# A nanobody against archaeal ribosomal protein eS24

The starting design is a nanobody (VHH) modelled against a strand and a neighbouring helix of its target, the archaeal small ribosomal subunit protein eS24.

Target sequence: MELQIESKRYNPLLKRTEIHARIVHKRAATPSREDVRNLIASEFGVSKDLVIVHHIRTGFGWTVSKVYAKIYDTLEDLKRVEPEHILRKHGLIQEEVKEGV

Starting design: QVQLQESGGGLVQAGGSLRLSCAASGNISLDLKAGWYRQAPGKEREFVAGINLLDKLKYADSVKGRFTISRDNAKNTVYLQMNSLKPEDTAVYYCAVKEVIRYGSAGDYDYWGQGTQVTVSS

The two are predicted to dock like this:
Amino acid sequence: MELQIESKRYNPLLKRTEIHARIVHKRAATPSREDVRNLIASEFGVSKDLVIVHHIRTGFGWTVSKVYAKIYDTLEDLKRVEPEHILRKHGLIQEEVKEGV
Amino acid sequence: QVQLQESGGGLVQAGGSLRLSCAASGNISLDLKAGWYRQAPGKEREFVAGINLLDKLKYADSVKGRFTISRDNAKNTVYLQMNSLKPEDTAVYYCAVKEVIRYGSAGDYDYWGQGTQVTVSS
Repeated sequence: MELQIESKRYNPLLKRTEIHARIVHKRAATPSREDVRNLIASEFGVSKDLVIVHHIRTGFGWTVSKVYAKIYDTLEDLKRVEPEHILRKHGLIQEEVKEGV
Repeated sequence: QVQLQESGGGLVQAGGSLRLSCAASGNISLDLKAGWYRQAPGKEREFVAGINLLDKLKYADSVKGRFTISRDNAKNTVYLQMNSLKPEDTAVYYCAVKEVIRYGSAGDYDYWGQGTQVTVSS
């Protein structure tokens, strides 16, 4: 699996780096959101909690997927901006208060 | 075909300055990671400076405060500004570019330049 950066932009209003990338996976299964988050966090030396993978869209032919990812400056900036369903998909909030209740 | 082309090396007196350039050709992207390394005669190649996608900069302790790495995406070029040069900075300087993040092999560079000689006379 290879990830290639197509574009990046720093958004100073939202205090985040916005990344468009492509994944070349050569008929392997589409990478999970978590796999992509781990790869980005490791490569750039940032906490995985600061990395949001908004979507992964597989192109025709199953060889390439498109990724939109965001890297926030702080967790507070991330939680202020991202909607609750995105936070849940990334394990940044609990889905339900079922434990200890 | 030459994929990375360094320029700007040469002979300079101690205390002087040089600016190295590394022009990437073809479809090589400088967006992910670019860096400079150097090799003095009889020594191993050593890291000098690096810049990543987040514009985070890294420098070897021996050059910190004297050298500055920068990147110009419009010209597809990486620069190394070298100030307050010392005779111990004498080396062949190589640029390196990482274009692709590969699972299980983070840290490897994809492309290396041929090198440019920097000689600092006392």

Residues are numbered sequentially along each chain, not by an antibody scheme. The binder's Leu32 (CDR1) and Leu53 and Leu54 (CDR2) gather around target Phe44. In CDR3, Ile101 pairs its backbone with target Leu3, while Lys98 and Arg102 form salt bridges with target Glu43 and Glu2.

All structures and outcomes here are computed, so real binding may differ. Each candidate is made from, and compared with, the best design so far, called the working design.

## The Phe44 patch and the salt bridges

Problem: What does L54Y do in CDR2?

Solution: It is predicted to weaken binding greatly. Leu54 rests against target Thr17, Phe44 and Ile71, whereas the tyrosine variant cannot be placed reliably. A bulky ring with a polar tip may fit this largely hydrophobic patch poorly.

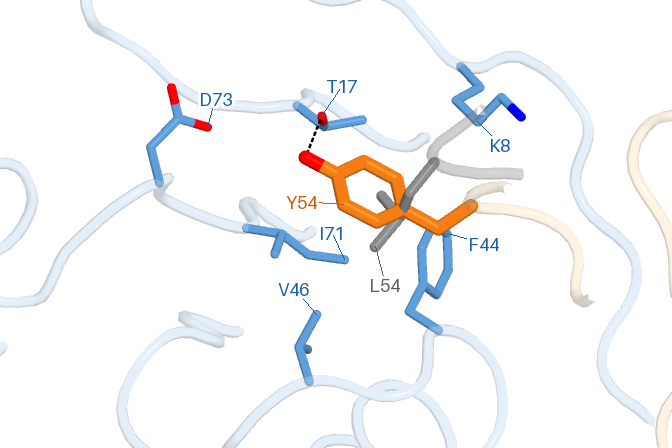
L54Y, with the old side chain gray, the new one orange, and target residues including Thr17, Phe44 and Ile71 blue. Each close-up shows one of several predicted models, with close polar atoms joined by dashes; the text follows the consensus of the predictions, so the two can differ.

Problem: How does K98T fare in CDR3?

Solution: This candidate is expected to be a weaker binder. Short, neutral threonine cannot reproduce Lys98's salt bridge with target Glu43, a plausible cause, although the new binding arrangement is uncertain.

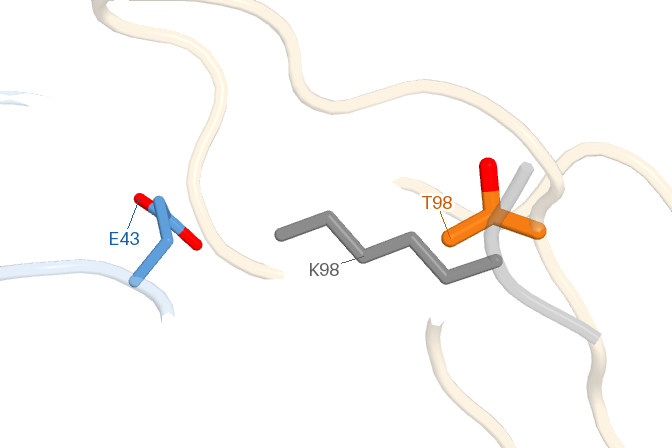
K98T with target Glu43.

Problem: What follows from L54M/R102L, in CDR2 and CDR3?

Solution: The pair is predicted to be very damaging, so the starting design stays. No dependable pose emerges. Flexible methionine replaces the branched leucine beside target Phe44, and the charge that paired with target Glu2 disappears; either could be responsible.

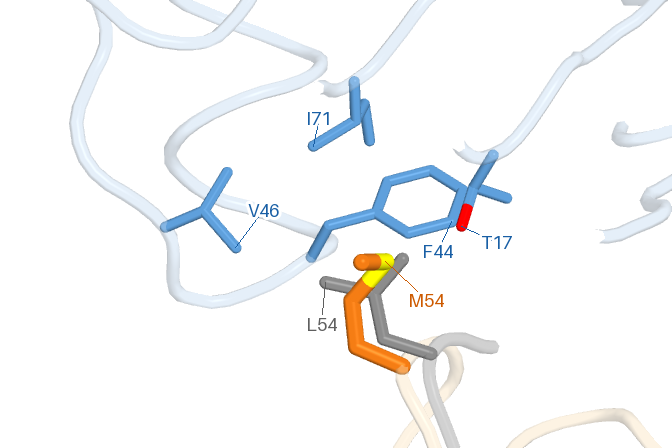
L54M with target Thr17, Phe44 and Ile71.

## Along the target's first strand

Problem: What happens with V100W in CDR3?

Solution: It is predicted to strengthen binding and enters the working design. Val100 touches target Glu2 and Gln4; tryptophan also reaches Leu3 and Val24. Its broad ring probably buries more strand surface, outweighing a lost backbone hydrogen bond between binder Tyr103 and target Met1.

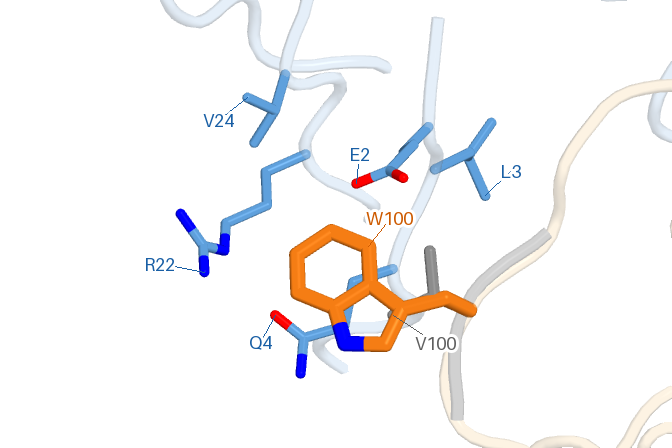
V100W with target Glu2, Leu3, Gln4 and Val24.

Problem: How does L53P affect CDR2's hold on the target?

Solution: The mutation is predicted to be advantageous and is kept. Proline retains the backbone hydrogen bond to target Lys8 and contact with Phe44, but gives up Ile5 and Ile19. Contacts alone do not explain the gain; proline may stiffen the loop in a suitable shape.

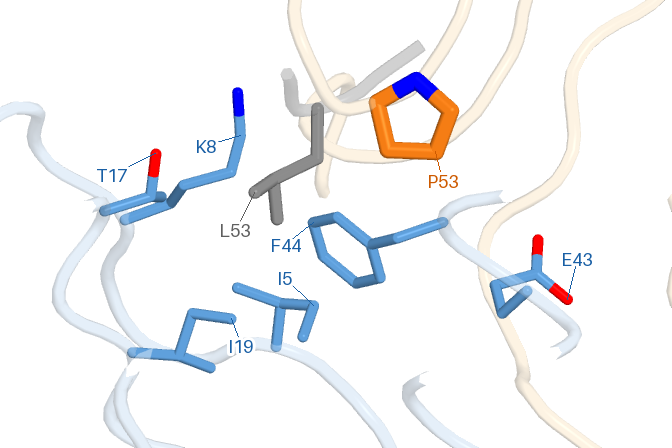
L53P with target Ile5, Lys8, Ile19 and Phe44.

Problem: What does S29L/D55G/W100K do across the three CDRs?

Solution: A much weaker binder is expected. Leu29, like serine, only grazes the strand, and Gly55 forfeits the salt bridge to target Lys8. Lys100 gains one with target Glu2 but loses Leu3 and Val24. Binder Glu99 also loses a hydrogen bond to target Gln4 that arrived with L53P. No single mutation can be blamed.

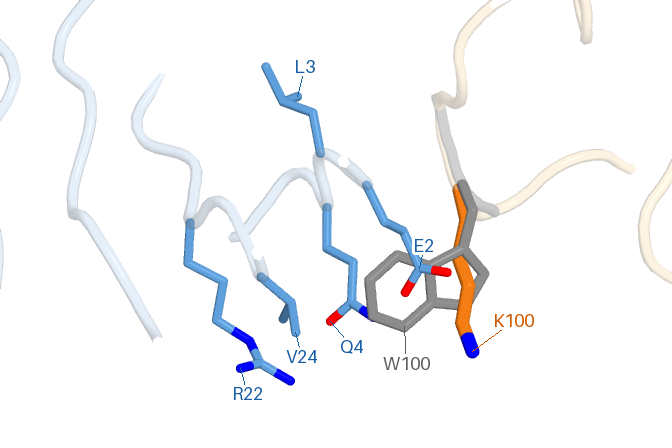
W100K with target Glu2, Leu3, Gln4 and Val24.

## Beside target Leu39

Problem: What is the effect of Y103F in CDR3?

Solution: It is predicted to weaken binding. Tyr103 lies against target Leu39; without the hydroxyl, the ring instead meets Met1 and Asp35, and its backbone hydrogen-bonds to Met1. These contacts offer no clear reason for the decline.

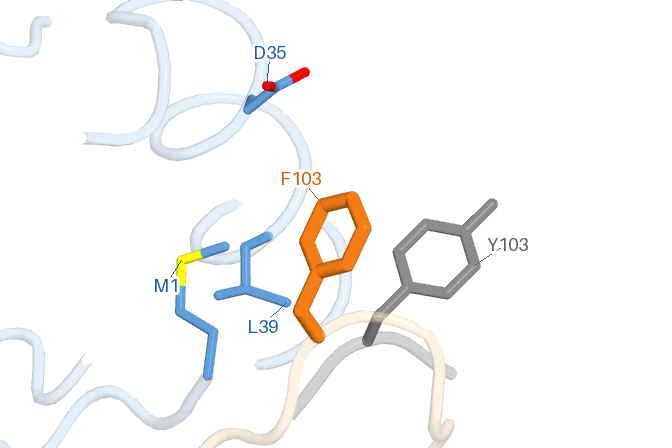
Y103F with target Met1, Asp35 and Leu39.

Problem: How does N52D/Y103A, in CDR2 and CDR3, compare?

Solution: It is expected to be a stronger binder and becomes the working design. Asp52 loses asparagine's faint contact with target Phe44, and Ala103 merely brushes target Leu39. The gain is unexplained by contacts and cannot be assigned to either mutation, but a ring at binder position 103 appears dispensable.

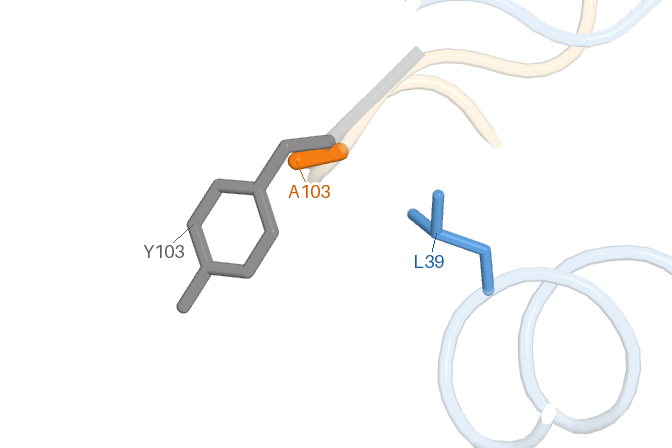
Y103A with target Leu39.

## Across the strand and helix

Problem: What comes of E99N/A106V in CDR3?

Solution: The pair is predicted to be damaging and is set aside. Asn99 keeps the hydrogen bond to target Gln4 and adds bonds to the Ile5 backbone. Val106 settles against target Ser42 and Glu43, which alanine hardly reached. The richer contacts do not account for the result.

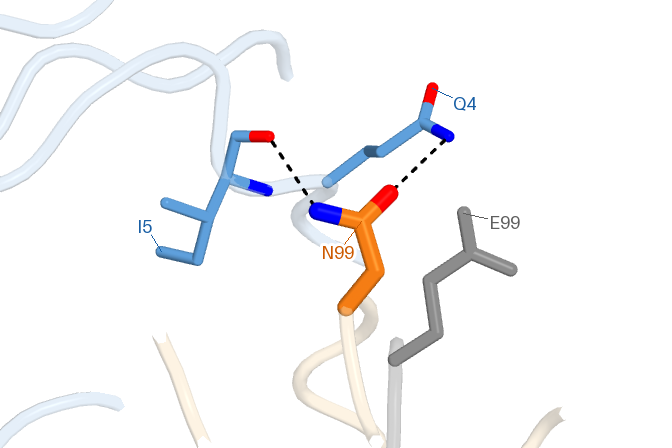
E99N with target Gln4 and Ile5.

Problem: What does D31Q change in CDR1?

Solution: It is predicted to be tolerated, with no clear gain, and is not adopted. Asp31 touches target Ile5 and Lys8; glutamine keeps only Ile5, which binder Ile101 now also reaches. These shifts may offset each other.

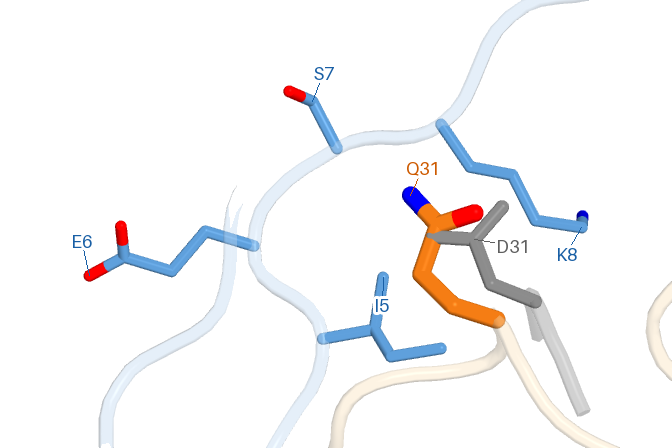
D31Q with target Ile5 and Lys8.

Problem: How does P53F/A103Y/A106R fare in CDR2 and CDR3?

Solution: This candidate is expected to be a far weaker binder. Larger side chains replace proline beside target Phe44 and the alanines skimming target Leu39, Ser42 and Glu43. Crowding is possible, but without a trustworthy pose the cause stays open.

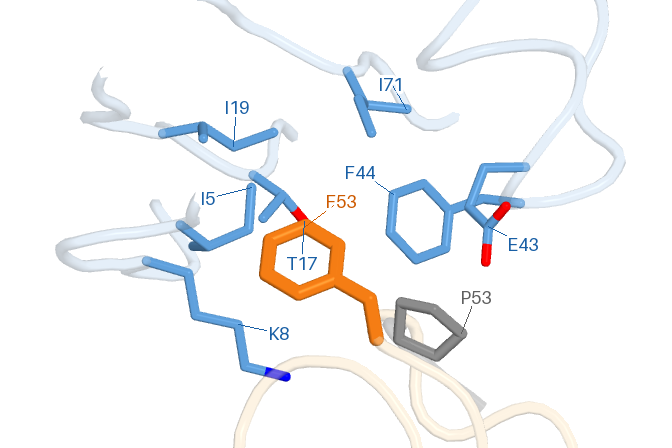
P53F with target Ile5, Lys8 and Phe44.

Problem: What follows from S29T/L32F/D55G in CDR1 and CDR2?

Solution: The combination is predicted to be severely damaging. Its placement is unresolved. Ser29 had little contact, but Leu32 nestled among target Ile5, Glu43 and Phe44, and Asp55 paired with target Lys8. Added bulk, lost charge or both may matter.

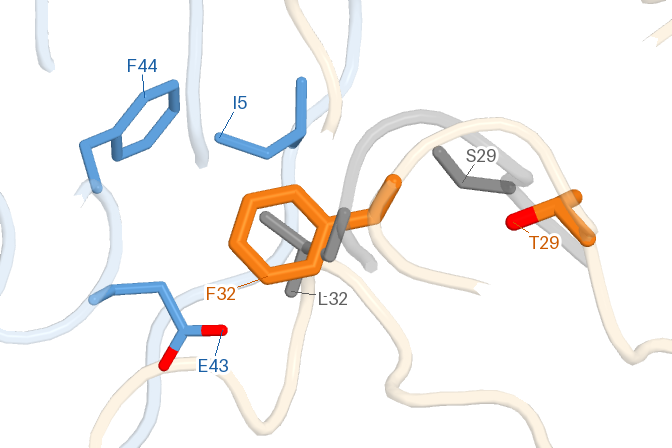
L32F and S29T, laid onto the earlier design's pose, with target Ile5, Glu43 and Phe44.

Problem: What does D31Q/E99N/A106V do in CDR1 and CDR3?

Solution: It is predicted to strengthen binding and is carried forward. Gln31 keeps aspartate's contacts with target Ile5 and Lys8, Asn99 hydrogen-bonds to and now rests against target Gln4, and Val106 meets target Ser42. Binder Asn27 and Ser29 newly engage Gln4, and Ile101 reaches target Ile5. Since neither D31Q nor E99N/A106V helped separately, the loops may adjust together.

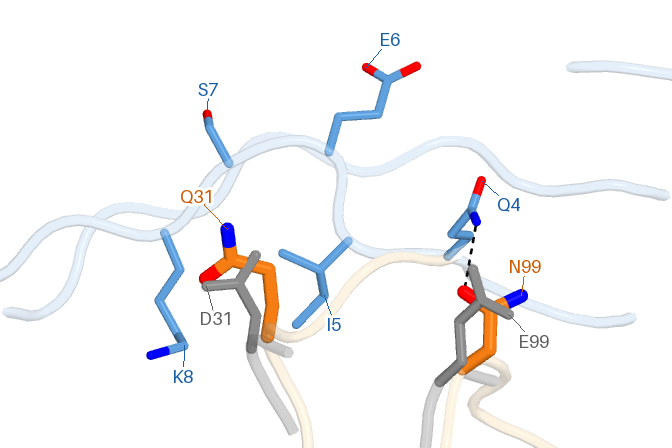
D31Q and E99N with target Gln4, Ile5 and Lys8.

Problem: What is the effect of W100T/I101V/V106Y in CDR3?

Solution: A much weaker binder is expected. Thr100 loses target Leu3 and Val24, and Val101 keeps its backbone pairing but loses target Ile5, while Tyr106 adds target Glu43. Binder Asn27 and Asn99 stop hydrogen-bonding to Gln4. Poorer coverage of the strand may be the shared cost.

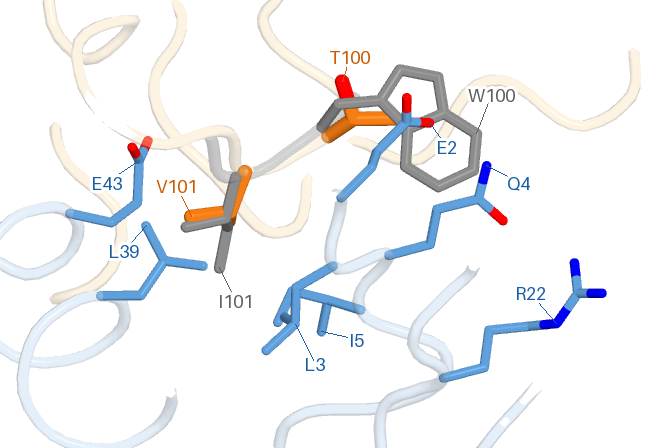
I101V and W100T with target Glu2, Leu3, Gln4, Ile5 and Leu39.

## The CDR1 contacts

Problem: How does L32Y fare?

Solution: It is predicted to weaken binding sharply. Leu32 sits between target Ile5, Glu43 and Phe44, and the tyrosine variant finds no convincing position. The space may be too tight for a ring, consistent with the candidate containing L32F.

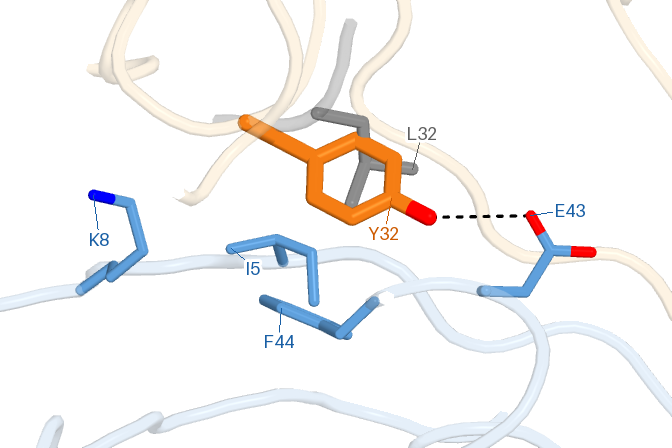
L32Y with target Ile5, Glu43 and Phe44.

Problem: What happens with N27L?

Solution: The mutation is predicted to be highly damaging. Asn27's backbone hydrogen-bonds to target Gln4, whereas leucine makes no lasting contact. Binder Ser29's contact and Asn99's hydrogen bond with Gln4 also go, although Ile28 gains target Glu6. Asparagine may support the loop shape that holds this network together.

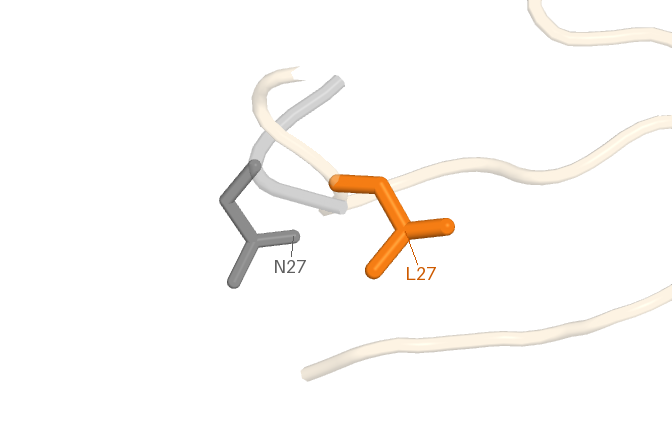
N27L, with no target residue near enough to be drawn.

Problem: What does L32E do?

Solution: This candidate is expected to be a far weaker binder. Its pose is uncertain, but glutamate in leucine's place would probably bury a charge against target Ile5 and Phe44, beside the like-charged Glu43.

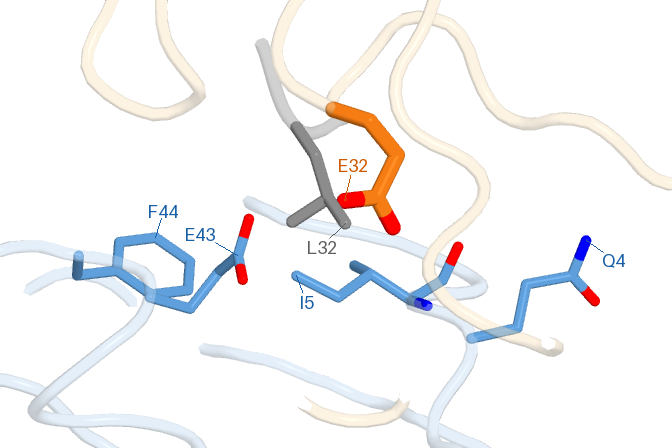
L32E, laid onto the earlier design's pose, with target Ile5, Glu43 and Phe44.

## The whole interface

The best design carries D31Q/N52D/L53P/E99N/V100W/Y103A/A106V. It is expected to be a much stronger binder than the starting design, and its interface is modelled with confidence.

Final design: QVQLQESGGGLVQAGGSLRLSCAASGNISLQLKAGWYRQAPGKEREFVAGIDPLDKLKYADSVKGRFTISRDNAKNTVYLQMNSLKPEDTAVYYCAVKNWIRAGSVGDYDYWGQGTQVTVSS

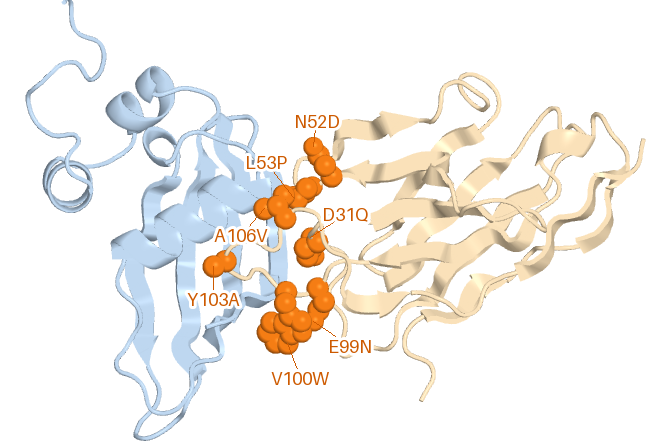
The final complex, with the target pale blue, the binder pale orange, and side chains that differ from the start as orange spheres.

Around target Phe44, the predictions favor compact nonpolar side chains: leucine at binder positions 32 and 54, and proline at 53. Along the strand, they favor the binder's broad Trp100 beside backbone-paired Ile101, with Asn27, Ser29 and Asn99 surrounding target Gln4. Binder Gln31, Asn99 and Val106 are favored as a set. Positive side chains at binder positions 98 and 102 complement target Glu43 and Glu2, though only Lys98 is tested alone, and alanine suffices at 103 alongside Asp52.

The predictions argue against aromatic rings at binder positions 32 and 54, negative charge at 32, leucine at 27 and threonine at 98. They also caution against assuming that more contact makes a better design.